Engineer: The target is a DUF2493 domain-containing protein from Actinomycetes, possibly just one domain of it: MPNVIARRADEEGPVKAASRLRPSHVLLVTGARSWNNEAYMRASFRDTWQAWGPSNVTHPLLLSGHCPADRLGRGADAMAEKLWELAGFEVFPVPADWKAHGRRAGFVRNQQMVDVVVSLRARGSVVRCLAYLDLCRKPACFQRANEQLMPQLAGHFSHGTVDCRAAAVRAGLETLDVVSPSLVPV

The starting binder is a nanobody: EVQLVESGGGVVQPGRSLRLSCAASGFTLSSYAMHWVRQAPGKGLEWIGNIGIRGSTRYNPSLKSLVTISRDDSTNTLYLQMNSLRAEDTAIYYCARVGQGDPFAEMDPSRFDSWGKGTLVTVSS

Predicted complex (target, then binder):
Amino acid sequence: MPNVIARRADEEGPVKAASRLRPSHVLLVTGARSWNNEAYMRASFRDTWQAWGPSNVTHPLLLSGHCPADRLGRGADAMAEKLWELAGFEVFPVPADWKAHGRRAGFVRNQQMVDVVVSLRARGSVVRCLAYLDLCRKPACFQRANEQLMPQLAGHFSHGTVDCRAAAVRAGLETLDVVSPSLVPV
Amino acid sequence: EVQLVESGGGVVQPGRSLRLSCAASGFTLSSYAMHWVRQAPGKGLEWIGNIGIRGSTRYNPSLKSLVTISRDDSTNTLYLQMNSLRAEDTAIYYCARVGQGDPFAEMDPSRFDSWGKGTLVTVSS
Repeated sequence: MPNVIARRADEEGPVKAASRLRPSHVLLVTGARSWNNEAYMRASFRDTWQAWGPSNVTHPLLLSGHCPADRLGRGADAMAEKLWELAGFEVFPVPADWKAHGRRAGFVRNQQMVDVVVSLRARGSVVRCLAYLDLCRKPACFQRANEQLMPQLAGHFSHGTVDCRAAAVRAGLETLDVVSPSLVPV
Repeated sequence: EVQLVESGGGVVQPGRSLRLSCAASGFTLSSYAMHWVRQAPGKGLEWIGNIGIRGSTRYNPSLKSLVTISRDDSTNTLYLQMNSLRAEDTAIYYCARVGQGDPFAEMDPSRFDSWGKGTLVTVSS
């Protein structure tokens, strides 16, 4: 016989786990798997730190999708985790569950991250989302860009980052974009 | 006045263990990320590891199995435990505090706002 009570215990995922940390400040990072601009990430972390007021930050926490760096060492999640940990601060990884969700695992994980941050804000944490944006390389996106007459906004941002960014914005999280200089529209 | 005083260095034989101390005054250790770095003769600074404000630790991958960082908040003292010492571990060892202005800067000497005079460890047979 199925145990309905046991299944409900599985629903205490990352929201409950994160709430035990009681962070003072939370940074949600979402970004391209191709992100390689460490200097811009350092600067955006510095700007966030200054905006929070260094003396106010007693427990900074990073939320990351925990995507590994590619073979070229690129990726916003891995880079963010490295910089955050080198500063001596705590990372809360939220990896995608590909076994449970297949091709939708990234989207499910993105919503889980936003839900965690919303919950922590409700408990008093100061929060911010940073989106590290790169161009979409998928053929369908490239084809649509060629058909659209918006040359001053050349290209599209990567779909996974746009999804998480959109979820954060819908949830009312302060969300800032970080774009490499080579990607900034003229 | 912020001060960091390293101690516990000396001459030790290869394969032995050593624990270094860093006594802090003028600030609370647990309010900052604290680092251990070392400088071998004729070399640049090498990062050993850190301990975060909540006690989590991170280490240089090349040293990870050989070192442990800990903190005693009641005595405001930071520790570095080193095991299986080798001749290449001969260095001056420093504890250091990164300034609160930019904890995300690259790790180089200019980013530390406080560090001690160091303690010399010589590993010699």

Where do they meet?

Analyst: The site is mostly helical, with target residues R42, F45, R46, W49 and Q50 in one stretch and K82 through A87 in another. The target's loop residues H59, G88 and F89 and strand residue E90 complete it. Numbering is sequential along each chain, not by an antibody scheme. Every structure and binding outcome we discuss is a computational prediction rather than a measurement.

Engineer: What happens with P103A and F104Y together, in the binder's CDR3?

Analyst: P103 rests against the target's W49 and F89. F104 nestles among target residues F45, W49, W84, A87 and F89, and its backbone hydrogen-bonds to R42. This variant is predicted to bind far more weakly, so the starting design remains the baseline. The model cannot place it reliably. Losing proline's rigidity or pushing a hydroxyl into a hydrophobic pocket could each be responsible.

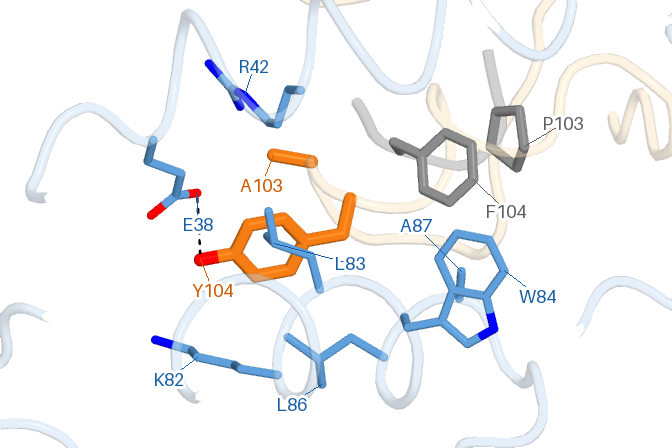
P103A and F104Y near target residues including R42, W84 and A87, with old side chains gray, new ones orange and target residues blue. In every panel, a dashed line is a polar contact in that particular model; a bond that most other predictions lack is treated as absent in the text.

Engineer: How about E106Q, further along that loop?

Analyst: E106 lies against the target's R42. Predicted binding is about the same, and the baseline stays. Glutamine keeps the contact, which suggests that the negative charge matters little here.

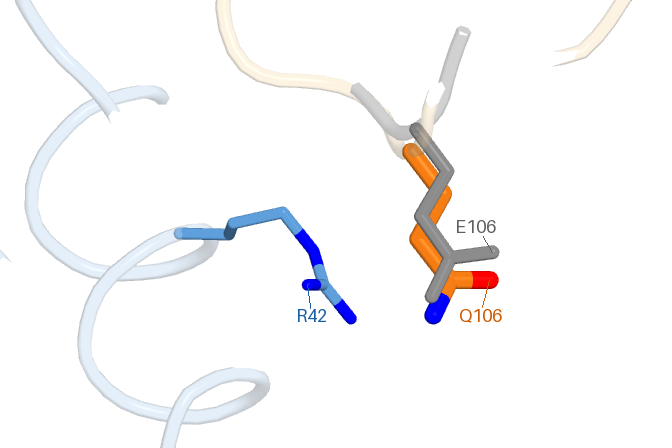
E106Q beside the target's R42.

Engineer: What does N50R do in CDR2?

Analyst: N50 hydrogen-bonds to the target backbone at E85 and L86. The variant comes out behind in the prediction and is dropped. No dependable binding pose emerges, but arginine is plausibly too long for a position so close to the target's main chain.

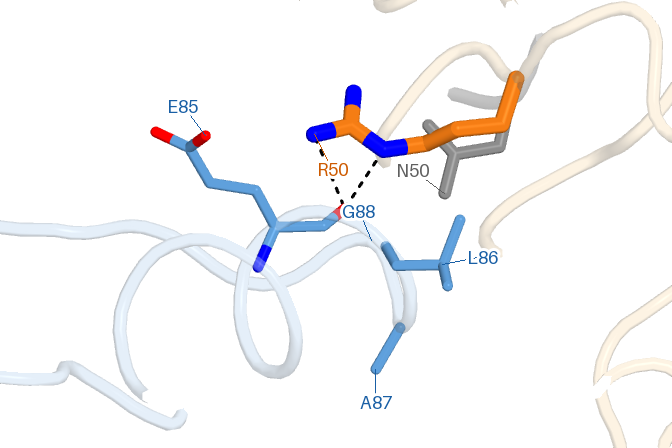
N50R with target residues E85 through G88.

Engineer: And R54F, also in CDR2?

Analyst: R54 leans on the target's H59 and forms a salt bridge with its E90. The mutation is computed to be unfavorable, so arginine stays. The variant's placement is uncertain, though phenylalanine cannot supply the charge pairing, which may explain the cost.

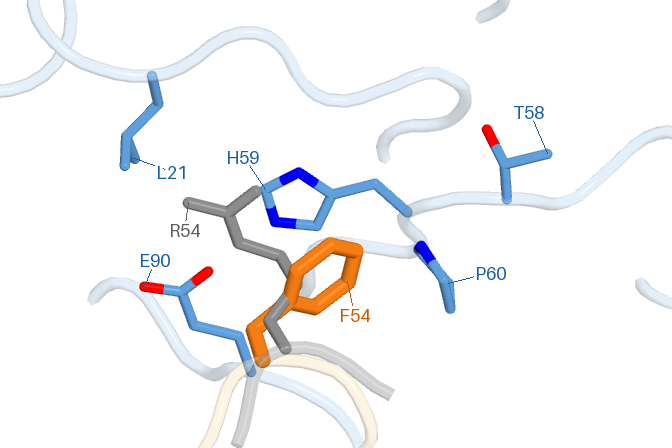
R54F near target residues including H59 and E90.

Engineer: Back in CDR3, what about A105Y?

Analyst: The backbone of A105 hydrogen-bonds to the target's R42. With tyrosine, the nanobody is less likely to bind, by the model, and the baseline holds. There is no trustworthy pose to inspect. Perhaps the large ring disturbs how this part of the loop approaches R42.

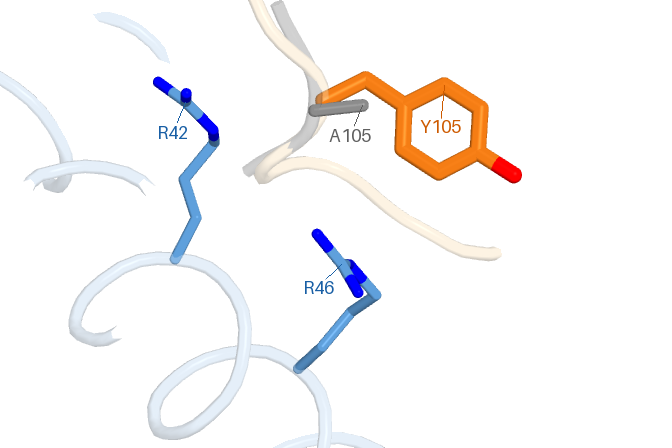
A105Y with the target's R42 and R46.

Engineer: And A105P at the same position?

Analyst: The starting point is again alanine's backbone bond to the target's R42. This variant is predicted to bind more weakly and is set aside. Its pose is unresolved. Proline restricts the backbone and removes its amide hydrogen, so both replacements may upset a local geometry that alanine allows.

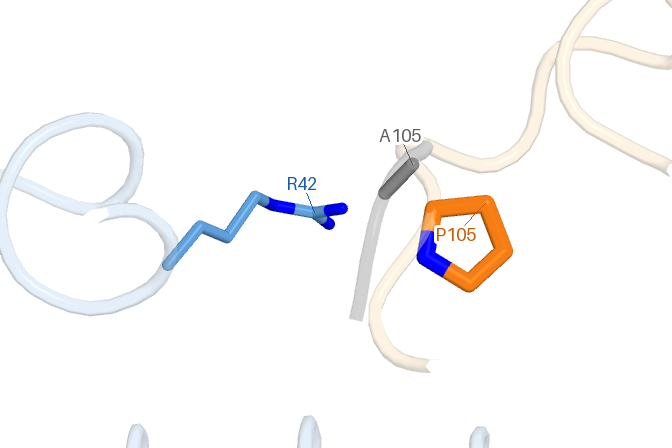
A105P next to the target's R42.

Engineer: How does F104L fare?

Analyst: F104 occupies the pocket lined by the target's F45, W49, W84, A87 and F89. Leucine comes out far behind in the prediction, so phenylalanine stays. The model settles on no clear arrangement. Since this mutation stands alone, it suggests that being hydrophobic is insufficient, and that the pocket suits a larger, flat aromatic ring.

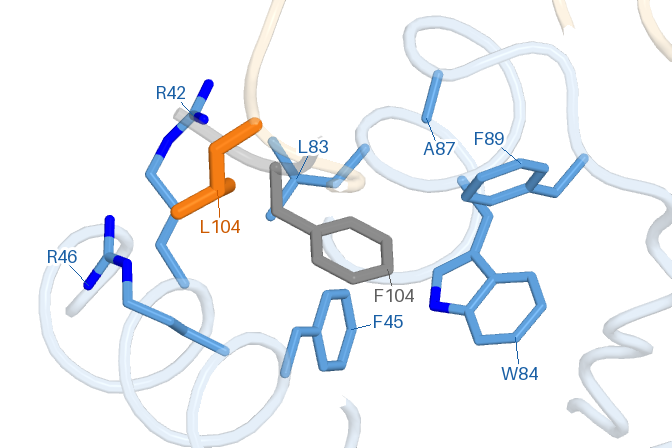
F104L among target residues including F45, W84, A87 and F89.

Engineer: What about R111F, later in CDR3?

Analyst: R111 has no persistent contact with the target. The variant is predicted to bind far more tightly and becomes the baseline. F111 only grazes the target's L86, but contacts appear elsewhere. Binder H35 hydrogen-bonds to the backbone of L86, binder I53 makes a backbone-to-backbone hydrogen bond with target G88, and binder R58 meets target K82. Replacing a charge with a hydrophobic ring near L86 may help the whole binding face settle.

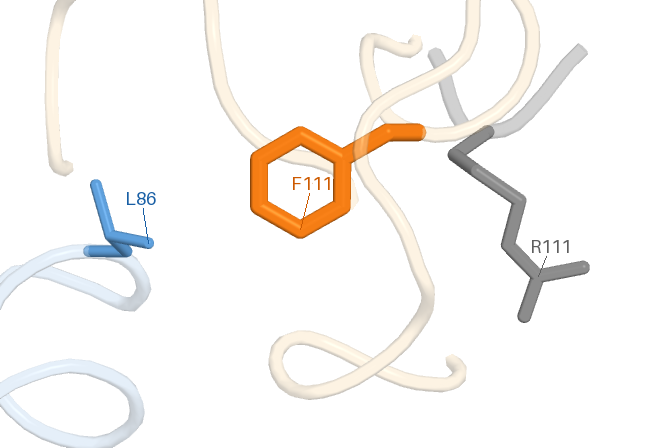
R111F and the target's L86.

Engineer: With F111 in place, what does D108G do?

Analyst: D108, in CDR3, also lacks a steady partner on the target. The mutation is computed to be strongly favorable and joins the baseline. Glycine makes no lasting contact either, but binder F111 now packs against target L86, while binder R58 leaves target K82. Those shifts hardly explain so large an effect. Glycine's flexibility or the removal of a charge may let the loop sit better.

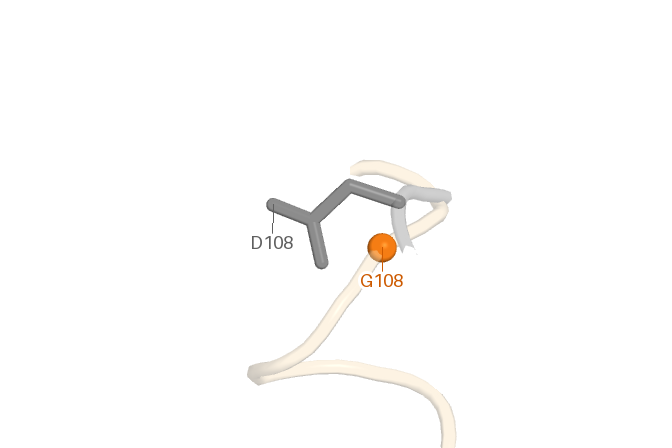
D108G, with no target residue close enough to be drawn.

Engineer: How about S56F in CDR2 with D102T in CDR3?

Analyst: S56 just brushes the target's E90, and D102 rests against its R46. The pair comes out behind in the prediction, and neither is kept. F56 lies against E90, whereas T102 has no stable contact. Losing an acidic residue beside R46 could outweigh the added packing, though the two effects cannot be separated here.

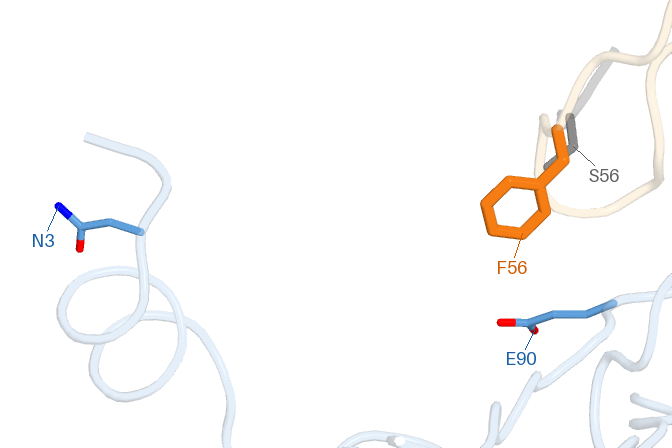
S56F with the target's N3 and E90.

Engineer: What happens with V98I, near the start of CDR3?

Analyst: V98 lightly touches the target's L86 and A87. The variant is predicted to bind more weakly, so valine stays. Isoleucine packs against A87, but binder H35 loses its packing on L86, and binder I53 loses its backbone bond to target G88. The extra bulk seems to nudge other contacts apart.

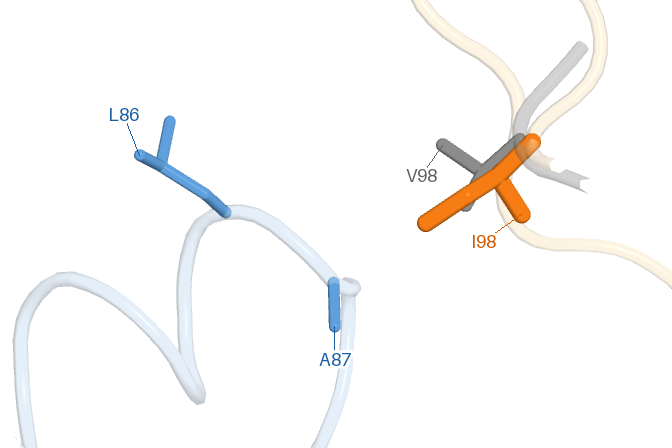
V98I beside the target's L86 and A87.

Engineer: And D102S on its own?

Analyst: D102 sits against the target's R46. By the model, this variant is much less likely to bind, and the baseline is unchanged. Serine holds no steady contact, and although binder F104 picks up target L83, that apparently does not compensate. Both serine and threonine lose R46, which points to a need for aspartate's negative charge.

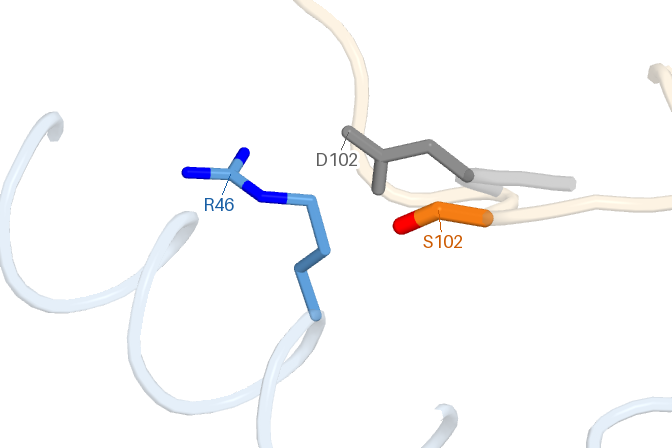
D102S with the target's R46.

Engineer: What about G101N and P103G, on either side of that aspartate?

Analyst: G101 hydrogen-bonds through its backbone to the target's Q50, and P103 lies on the target's W49 and F89. Together the mutations are computed to be strongly unfavorable, and both are discarded. N101 has no consistent partner, G103 only skims target A87, and binder Q100 loses its backbone bond to W49. The original glycine and proline probably shape this turn, though either mutation could dominate.

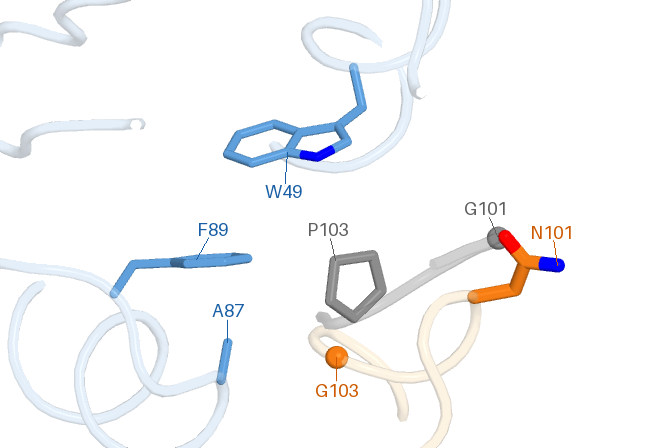
G101N and P103G with the target's W49, A87 and F89.

Engineer: In CDR1, how does H35F do?

Analyst: H35 packs against the target's L86 and hydrogen-bonds to its backbone. Phenylalanine comes out behind in the prediction, so histidine remains. The new ring keeps the packing, and binder R58 regains target K82, but the hydrogen bond is gone. That polar contact is probably what makes histidine the better fit.

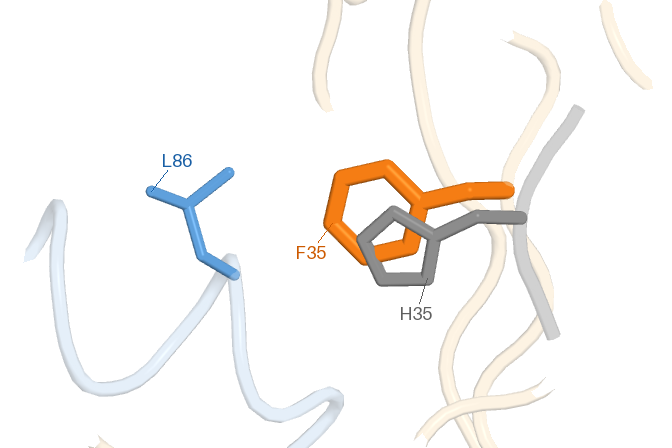
H35F next to the target's L86.

Engineer: What does R58Q do in CDR2?

Analyst: R58 lies against the target's E85, forms a salt bridge with it, and hydrogen-bonds to the target backbone at E85 and F89. The variant comes out roughly level in the prediction, and the baseline keeps arginine. Glutamine retains only the packing on E85. The contacts do not explain why losing the polar interactions costs so little.

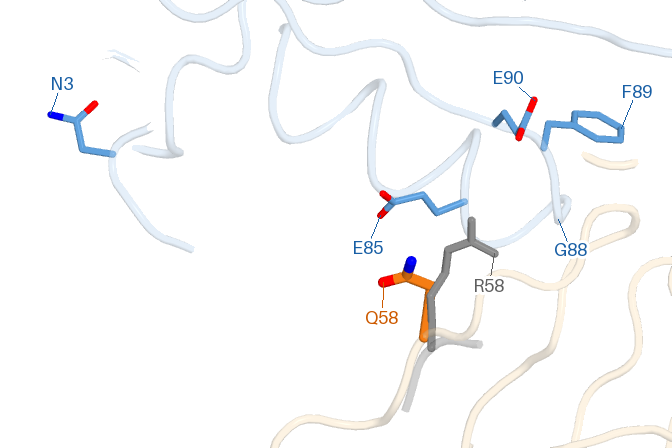
R58Q near target residues including E85, F89 and E90.

Engineer: How about A33G in CDR1 with Q100L in CDR3?

Analyst: A33 makes glancing contact with the target's A87 and G88, and the backbone of Q100 hydrogen-bonds to its W49. This variant is predicted to bind more tightly, and both mutations enter the baseline. G33 keeps the light contacts, while L100 keeps the bond and adds packing on target W49 and F89. Binder N50 trades its hydrogen bond to target L86 for packing, and binder R58 and V98 settle against target K82 and A87, respectively. Leucine covering aromatic surface is a plausible reason, but neither mutation appears alone.

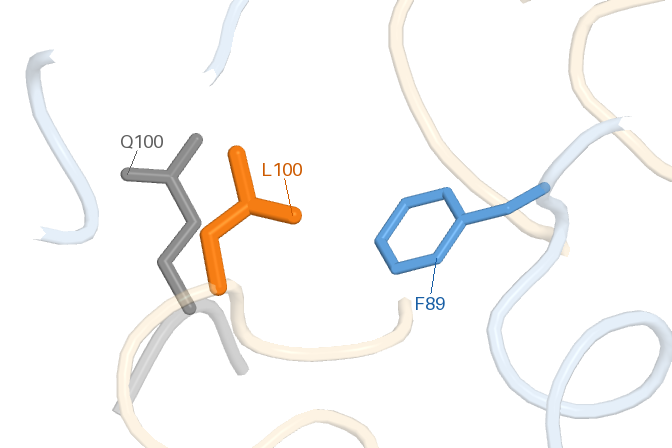
Q100L beside the target's F89.

Engineer: On that baseline, what about V98I with F104Y?

Analyst: V98 now rests on the target's A87, and F104 fills the aromatic pocket while its backbone bonds to target R42. The variant comes out far behind in the prediction and is dropped. It has no reliable pose. Isoleucine may crowd its neighbors, and tyrosine's hydroxyl may suit the pocket poorly, but F104Y appears only in pairs, so its share is uncertain.

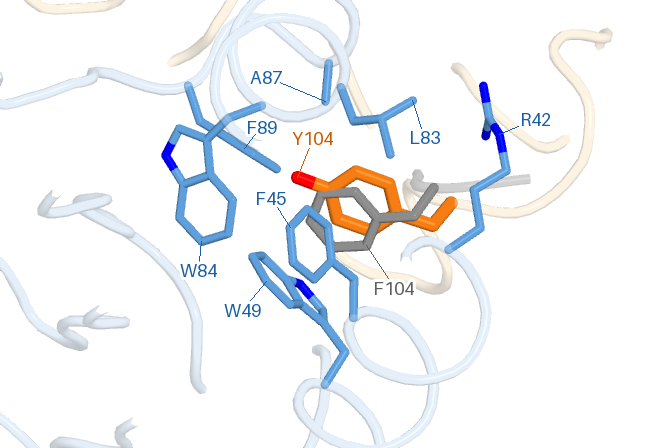
F104Y among target residues including F45, W49, W84 and F89.

Engineer: And A105Y combined with E106Y?

Analyst: Both original residues meet the target's R42, A105 through a backbone hydrogen bond and E106 through packing. The combination is computed to be unfavorable, so the baseline stands. Y105 reaches target R46 and Y106 reaches target L86. Meanwhile, binder D102 loses R46, binder M107 loses L86, and binder F104 loses its backbone bond to R42. The tyrosines appear to gain their contacts by displacing existing ones.

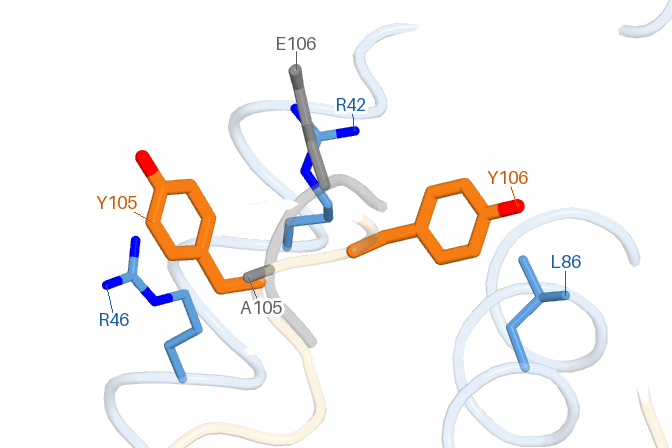
A105Y and E106Y with the target's R42, R46 and L86.

Engineer: Which design is best overall?

Analyst: The one carrying A33G, Q100L, D108G and R111F. It is predicted to bind far more tightly than the start, with a confidently modelled interface: EVQLVESGGGVVQPGRSLRLSCAASGFTLSSYGMHWVRQAPGKGLEWIGNIGIRGSTRYNPSLKSLVTISRDDSTNTLYLQMNSLRAEDTAIYYCARVGLGDPFAEMGPSFFDSWGKGTLVTVSS

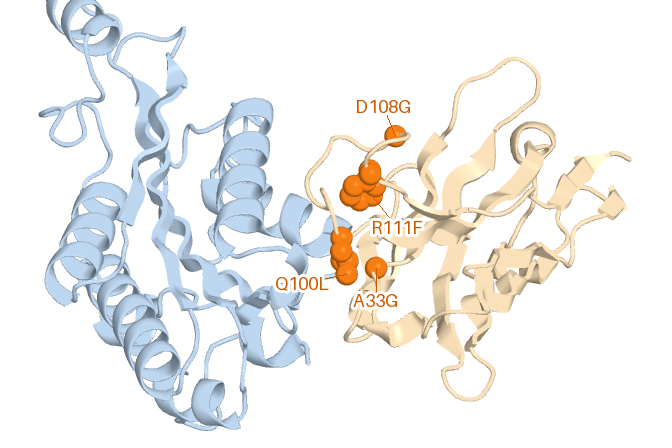
The final complex, with the target pale blue, the binder pale orange and the side chains that differ from the start as orange spheres.

Engineer: So what does this target want from a binder?

Analyst: The predictions favor a CDR3 that covers the target's aromatic patch, with phenylalanine at 104 in the pocket, and proline at 103 and leucine at 100 against target W49 and F89. Leucine's support comes jointly with glycine at 33. They also favor small residues in the loop: glycine at 101 and 108, and alanine at 105.

Around the target's L86, the preferred binder packs with W47, M107 and F111, while the compact polar side chains of H35 and N50 hydrogen-bond to the target backbone. Binder I53 adds a backbone bond to target G88. Charge seems to matter at binder D102 and R54, which form salt bridges with target R46 and E90, whereas binder positions 58 and 106 tolerate glutamine.

The predictions argue against removing those salt bridges, replacing F104, giving up the hydrogen bond from H35, or adding bulk at binder positions 50, 98 and 105. A larger side chain can gain a contact of its own and still cost more elsewhere.